# Designing a minibinder against RimM

The surface covered by this minibinder lies on the ribosome maturation factor RimM from Geovibrionaceae. It combines exposed strands, neighboring loops and a short helical stretch, and it is rich in methionine.

Target sequence: MKLIRVGRLINTHGLDGELVLQVLTESPEVFDDMQYMMLAVKGNVQASLEIEYMQEYKGNILVGFAGVEDIDTAKKYKGMEVVIPEEMLPELDGEIYWHELEGCPVFDKNGELVGALADYMEAGGADIFRIKCEDEYYLISNNTDHVLEINVKEKKLVIDRIGLVSEKI

Starting binder, 66 residues: RRNFSDDEEYGKIMARGLLGLAAGMADDQTEYKKRLRKLLLSYVYEYRDYATEEQRRDYEELKALV

The two are predicted to dock like this:
């Protein structure tokens, strides 16, 4: 499981334990139905707090947590980062818009053409792109280590060749 | 020296957070959200040895909706 940062608790607010949450994702809808926040320091989860209250506040979010009812308690969480499993981010973050990317050119990090996107499949909780190069097919897992850019507007994919697995021996 | 209870506490924190995320989308019946809930519950299951009785009940309730 890979956790990603979507926000940071940047300050306390008032005397009653509220915190100011800075939104650090282009997909802020991940917060809309959130009941608990996982809070981390340097990627290590330290707490999972129940959300009692969220409100827009000067371009940030004002958050009240269960059991965080005074400023001294709230200060313990100042500077912590809100993390979620990476699969919760929509790609585009939404659905990847696979139907809009089918057949698009795939480039490596040097700008060289690798092939064309031929298929998209889910296998074992991971998404896999199938890339056609001439008469050969390659697989690459859709993760941030191997898929470097998904550009729906320009209809292109950028990958690291290290992540390719040939379907042909 | 690491306290053995530190690993148990971490597991409870992780299970609580992941269950909370899964619960937050429980009313959404789209296929995307159903798959996402199922995945989150598979992550919760990895902490089952540390889970509280309440967390185990929450897990079973959410699993029944999938």
């Amino acid at each position: 499981m890979k956790l990603i940062r979507v926000g940071r608790l940047i300050n306390t607010h008032g005397l009653d334990g509220e915190l100011v949450l800075q939104v650090l994702t282009e997909s802020p809808e991940v917060f809309d139905d959130m009941q608990y926040m996982m809070l981390a320091v340097k990627g290590n989860v330290q707490a999972s707090l129940e959300i009692e209250y969220m409100q827009e506040y000067k371009g940030n979010i004002l958050v009240g947590f269960a059991g965080v009812e005074d400023i001294d308690t709230a200060k313990k969480y100042k500077g912590m980062e809100v993390v979620i499993p990476e699969e919760m981010l929509p790609e585009l973050d939404g659905e990847i818009y696979w139907h809009e990317l089918e057949g698009c050119p795939v480039f490596d990090k040097n700008g060289e053409l690798v092939g064309a996107l031929a298929d998209y499949m889910e296998a074992g909780g991971a998404d896999i792109f199938r890339i056609k190069c001439e008469d050969e097919y390659y697989l690459i897992s859709n993760n941030t280590d191997h898929v470097l850019e998904i550009n729906v507007k320009e209809k292109k994919l950028v990958i690291d060749r290290i992540g390719l697995v040939s379907e042909k021996i | 020296r690491r306290n053995f209870s530190d690993d148990e506490e971490y597991g409870k924190i992780m299970a609580r957070g992941l269950l909370g995320l899964a619960a937050g989308m429980a009313d959404d019946q789209t296929e995307y959200k159903k798959r996402l809930r199922k995945l989150l519950l598979s992550y919760v299951y990895e902490y089952r040895d540390y889970a509280t009785e309440e967390q185990r009940r929450d897990y079973e309730e959410l699993k029944a909706l999938v």

The binder presents two helices. The first lies against the target's Val45 to Ser48 strand and extends across Tyr36, Met38 and Met34. The second meets the target's Pro85, Glu87 and Met88, and both reach its Met1.

All structures and binding outcomes here come from computation, and none has been measured. Each step applies one or more swaps to the reference, the best design so far. Swaps always refer to binder residues.

## 1. What does Tyr10Leu + Arg16Gln + Arg35Phe + Leu39Lys do?

Predicted binding is weaker. Leu10 only grazes the target's Val45, where the larger tyrosine rested, and Gln16 keeps the target's Tyr36 but loses Ser48. Lys39 still lies against the target's Glu87, while position 35 makes no lasting contact either way. Thinner packing along the first helix may be the cost, but no swap is tested alone.

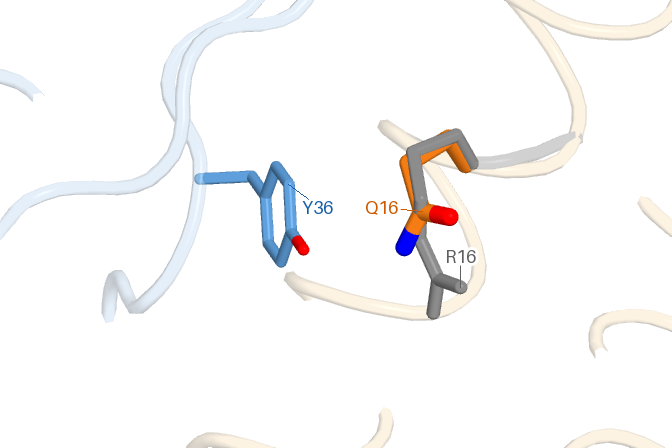
Arg16Gln beside the target's Tyr36, with the old binder laid onto the new pose and, as in all close-ups, the old side chain gray, the new one orange and target residues blue. In every panel, a dashed line is a polar contact in that particular model; the discussion ignores those that don't recur across predictions.

## 2. How does Gly20Ser fare?

Computed binding goes down. Gly20, on the first helix, only brushes the target's Gln35 and Tyr36. Serine presses against Tyr36, but the binder's Leu18 loses the target's Met38. Glycine has no side chain, so it may let the helix settle closer than even serine allows.

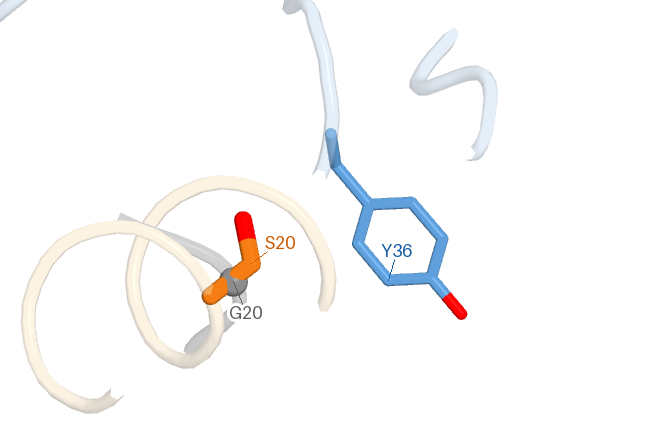
Gly20Ser next to the target's Tyr36.

## 3. What follows from Leu39Ile?

Predicted affinity increases, and this design becomes the reference. Both side chains sit on the second helix against the target's Glu87, so the contacts do not explain the gain. Isoleucine branches nearer the backbone and may fit the nonpolar stem of the glutamate better.

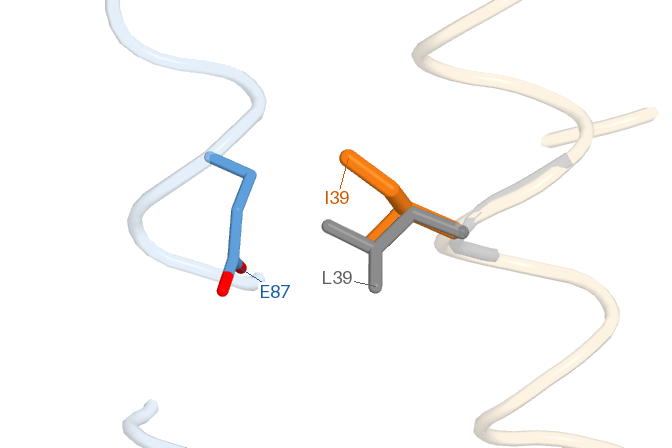
Leu39Ile next to the target's Glu87.

## 4. How does Tyr43Arg compare with the reference?

It is strongly disfavored by the calculation. Tyr43, on the second helix, rests against the target's Met1 and Glu87 and hydrogen bonds to the latter. Arginine keeps Met1 and forms a salt bridge with Glu87, but no longer packs against it. An exposed charge pair competes with water and seems a poor substitute for a rigid ring with a well-placed hydroxyl.

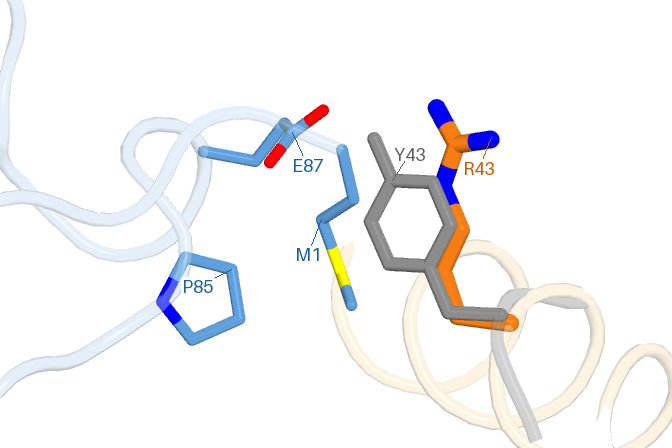
Tyr43Arg among the target's Met1, Pro85 and Glu87.

## 5. What happens with Gly24Leu?

Predicted binding is much weaker. Gly24 skims the target's Asp33 and Gln35, whereas leucine pushes against Asp33 and the binder shifts. The binder's Ile13 gains packing on Ser48, and its Tyr32 gains a hydrogen bond to the Glu87 backbone. However, Leu21 loses the target's Met34 and Leu40 loses Met88. Bulk beside this polar loop probably levers the binder away from those hydrophobic partners.

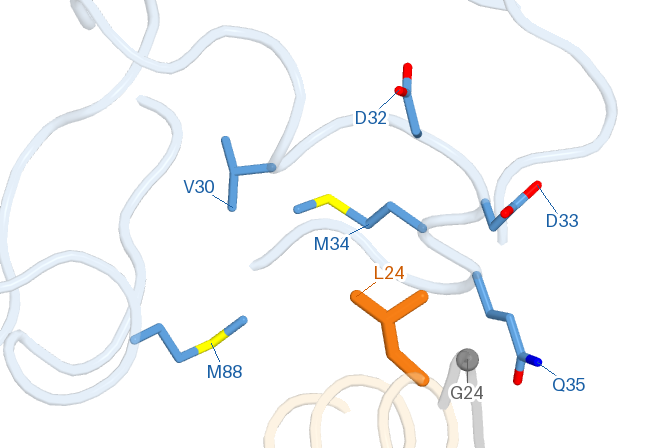
Gly24Leu near the target's Asp33, Met34 and Gln35.

## 6. Where does Tyr10Leu + Gly24Tyr + Ile39Arg + Tyr43Thr lead?

Computed binding drops sharply. The binder cannot be placed with confidence, so its new contacts are unknown. The swaps remove the rings that meet the target's Val45 and Met1, put a charge beside Glu87 and enlarge position 24. Crowding there would agree with step 5, though any of the swaps could contribute.

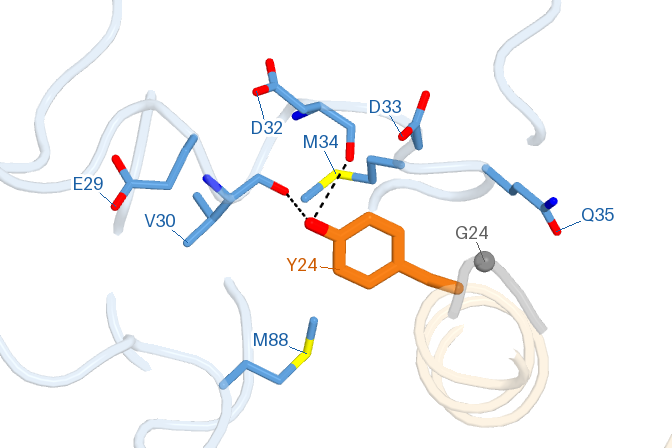
Gly24Tyr near the target's Asp33, Met34 and Gln35.

## 7. What is the effect of Leu40Phe?

The variant is far inferior by the score. Like leucine, phenylalanine reaches from the second helix to the target's Pro85 and Met88, but the binder's Leu18 loses its contact with Pro85. Both residues are hydrophobic, so shape is the likely issue: the ring may crowd a space shared by the two helices.

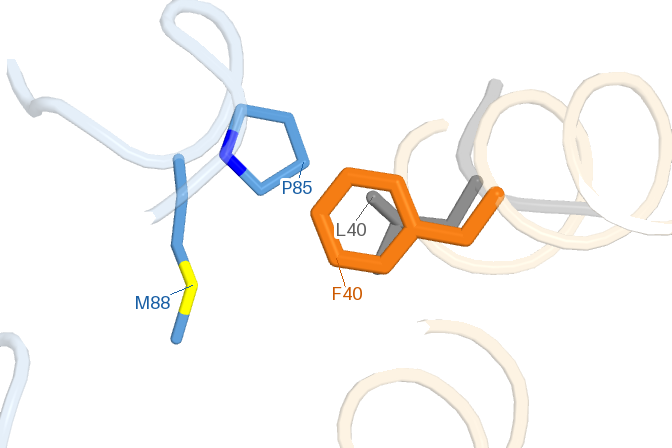
Leu40Phe against the target's Pro85 and Met88.

## 8. How does Arg1Ala + Gly20Ile + Ala23Tyr + Tyr43Trp fare?

Predicted affinity decreases greatly, and no reliable pose emerges. In the reference, Arg1 has no steady partner, while Gly20 and Ala23 lie lightly against the target's Gln35. Enlarging both could obstruct the first helix, and tryptophan also removes the hydroxyl that bonds to the target's Glu87. These possibilities cannot be separated.

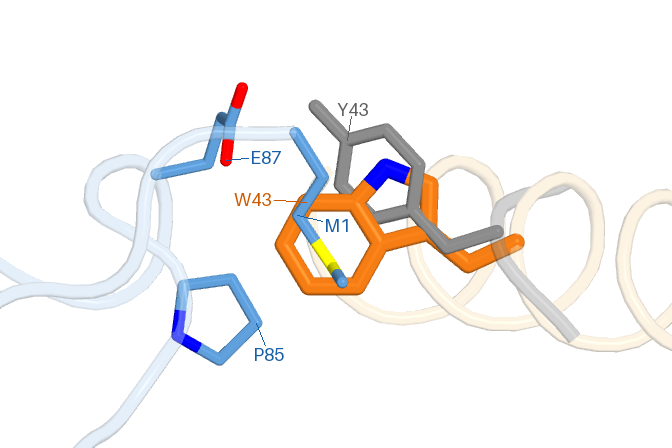
Tyr43Trp near the target's Met1, Pro85 and Glu87, with the variant laid onto the earlier design's pose.

## 9. What does Asn3Asp + Ala23Lys + Tyr32Arg + Tyr43Trp do?

The calculation strongly disfavors it. Trp43 covers the target's Met1, Pro85 and Glu87 but lacks tyrosine's hydrogen bond. Arg32 bonds to the target's Met88 backbone and meets Pro90, both only brushed before, and the binder's Arg16 gains a bond to the Ser48 backbone. Positions 3 and 23 remain marginal.

Meanwhile, the binder's Leu18 loses Met38 and Pro85, and its Ile39 loses Glu87. The new contacts around the rim apparently fail to repay the lost packing.

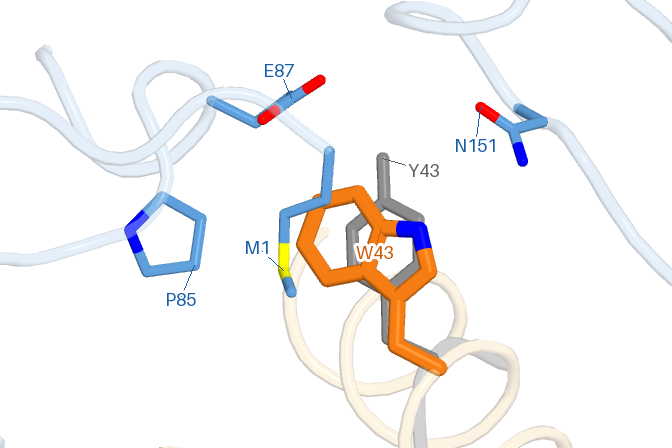
Tyr43Trp near the target's Met1, Pro85 and Glu87, with the old binder laid onto the new pose.

## 10. What comes of Tyr10Arg + Leu18Ile + Leu21Arg + Tyr43Asn?

Predicted binding is far weaker, and the binder's position is uncertain. In the reference, Leu21 nestles among the target's Met34, Ile84 and Met88, where a charge would probably be costly to bury. Leu18, which meets Met1, Met38 and Pro85, changes shape, and the rings at 10 and 43 disappear too, so no single cause stands out.

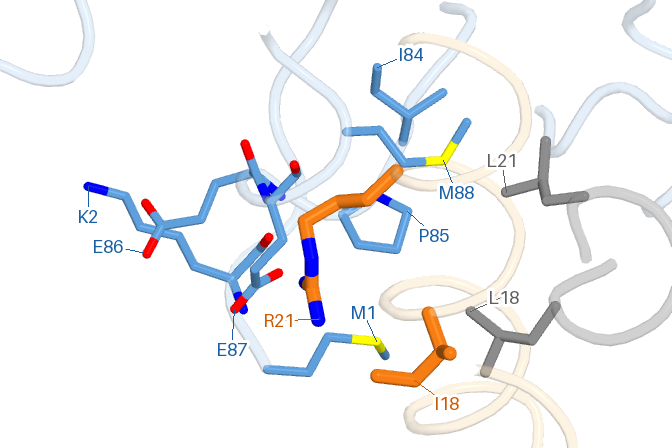
Leu21Arg and Leu18Ile near the target's Met1, Ile84, Pro85 and Met88, with the variant laid onto the earlier design's pose.

## 11. How does Ile13Phe + Leu21Asn + Ala23Lys + Tyr43Arg compare?

It is much inferior by the score and yields no trustworthy pose. Tyr43Arg is already costly alone. In addition, asparagine brings a polar group to the hydrophobic site of Leu21, and phenylalanine enlarges Ile13, which lies along the target's Gln46 and Ala47. Their effects, and that of Lys23, remain unresolved.

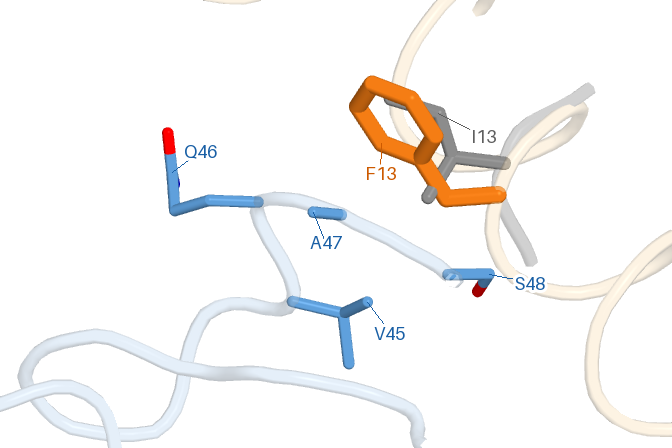
Ile13Phe beside the target's Val45, Gln46, Ala47 and Ser48.

## 12. What happens with Arg1Ser + Arg16Lys + Met25Tyr + Leu36Val?

Computed binding goes up, and all four swaps join Ile39 in the reference. Lys16 retains the target's Tyr36 and Ser48 and adds a hydrogen bond to the Ser48 backbone. Tyr25 rests on the target's Met88, which methionine only grazed. Val36 keeps Met88 but gives up Glu87, and Ser1 has no steady partner.

The binder's Leu21 also gains Met38, while its Tyr32 bonds to the Met88 backbone and packs against Pro90. A larger residue at 25 with a smaller one at 36 may improve the fit around Met88, though the gain belongs to the whole set.

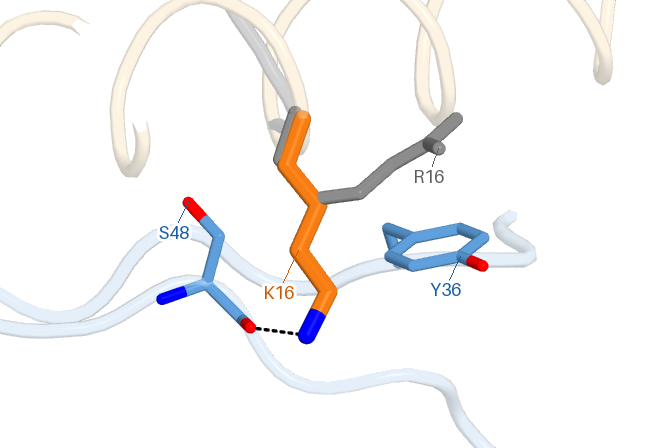
Arg16Lys beside the target's Tyr36 and Ser48.

## 13. What is the effect of Gly20Lys?

Predicted affinity decreases. Lysine packs against the target's Tyr36, but the binder's Lys16 loses that same partner. Ile13 also loses its backbone hydrogen bond to the target's Ser48, and Met14 loses Met38. As with serine, a side chain here seems to unseat the first helix.

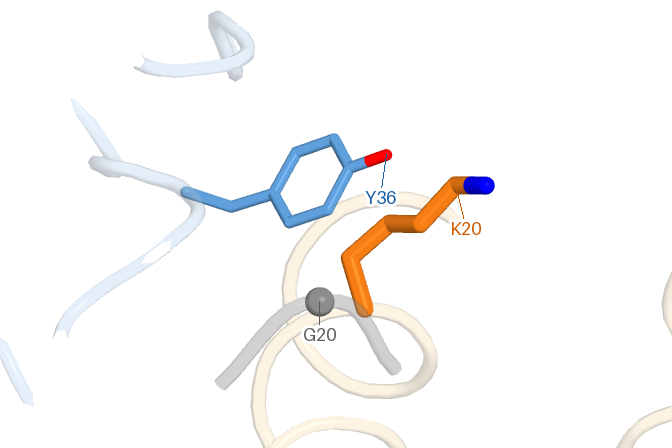
Gly20Lys next to the target's Tyr36.

## 14. What does Val66Gln do?

Predicted binding is essentially unchanged, and the reference keeps valine. Neither side chain at the binder's C-terminus makes lasting contact with the target, which probably explains the indifference.

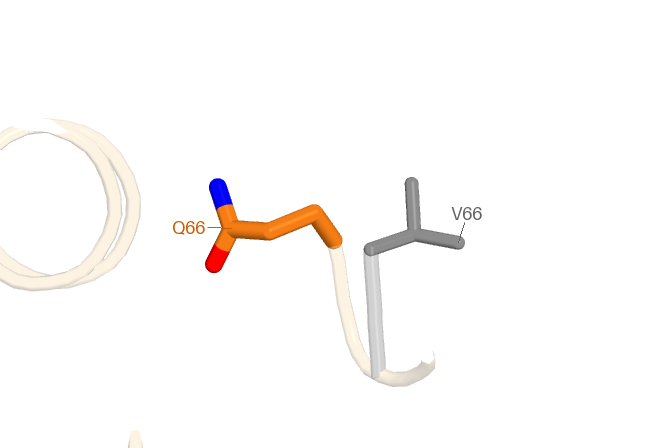
Val66Gln, with no target residue close enough to be drawn.

## 15. How does Lys16Arg + Ala23Thr + Tyr32Leu + Ile39Asn fare?

Computed binding falls steeply. Arg16 preserves lysine's contacts, Thr23 still only skims the target's Gln35, and Asn39 stays against Glu87. The clearest change is at 32, where leucine loses both the bond to the target's Met88 backbone and the packing on Pro90. That is a plausible cause, but replacing nonpolar Ile39 with an amide may matter too.

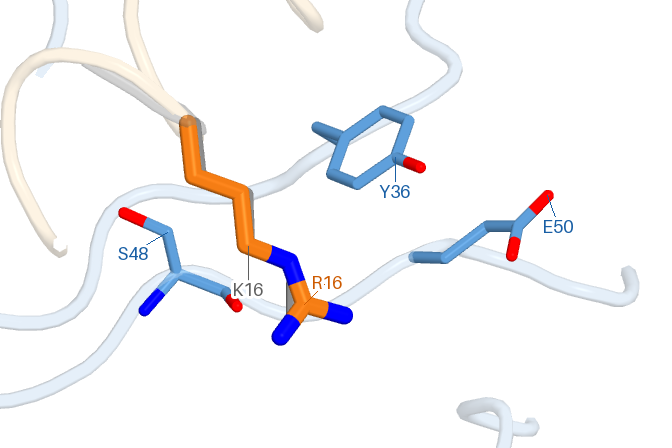
Lys16Arg near the target's Tyr36, Ser48 and Glu50.

## 16. What follows from Tyr25Met + Thr30Ser + Val36Leu + Asp49Glu?

Predicted binding is weaker. Met25 barely reaches the target's Met88, and Leu36 regains Glu87, while positions 30 and 49 stay clear of the target. The binder's Tyr32 loses its hold on Met88 and Pro90, and Tyr43 loses Pro85. This partial reversal of step 12 suggests that Tyr25 and Val36 help seat Tyr32, without isolating either.

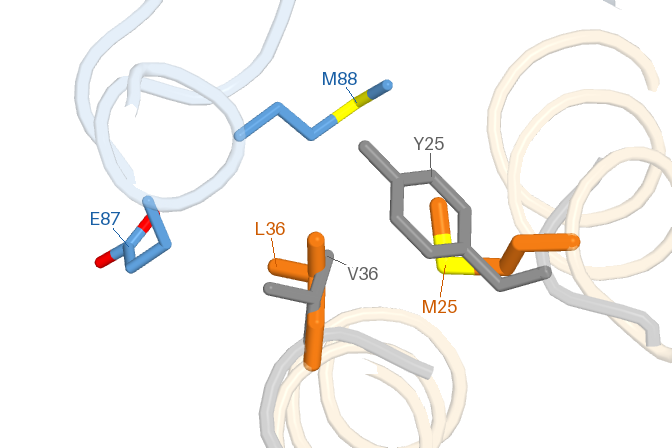
Val36Leu and Tyr25Met beside the target's Glu87 and Met88.

## The final design

The best design overall comes from step 12 and carries Arg1Ser + Arg16Lys + Met25Tyr + Leu36Val + Leu39Ile. Its predicted binding is stronger than the starting binder's, and its interface is modelled with confidence.

Final sequence: SRNFSDDEEYGKIMAKGLLGLAAGYADDQTEYKKRVRKILLSYVYEYRDYATEEQRRDYEELKALV

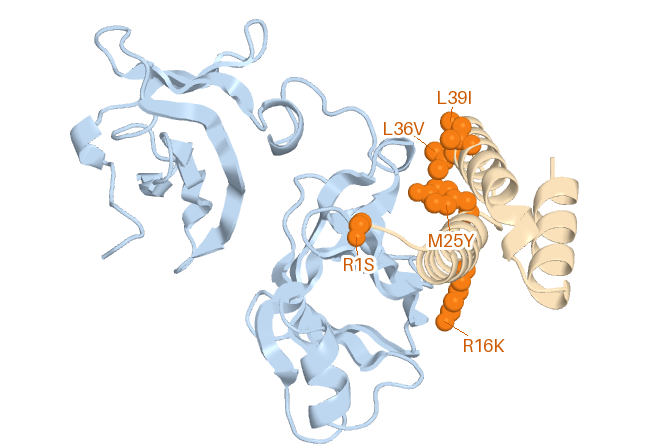
The whole final complex, with the target pale blue, the binder pale orange and side chains that differ from the start as orange spheres.

## What this target wants from a binder

The predictions favor a closely seated first helix with a hydrophobic face. The binder's Tyr10, Ile13 and Met14 cover the target's Val45 to Ala47 and Met38, while Leu18 and Leu21 meet its methionines. Ser48 takes hydrogen bonds from the Ile13 backbone and from Lys16. Support for these residues comes from contacts and combined swaps. Glycine at 20 and 24 also has support from single swaps.

Around the target's Pro85 to Pro90, the predictions favor tyrosine at 43 to combine packing with a hydrogen bond to Glu87, leucine over phenylalanine at 40, and isoleucine over leucine at 39. Tyr25, Val36 and the hydrogen-bonding Tyr32 appear to work together around Met88.

The calculations argue against side chains at 20 and 24, extra bulk at 40, trading Tyr43 for a salt bridge and, less directly, polar residues at 21. On this surface, a new contact is a poor bargain when it displaces the hydrophobic packing nearby.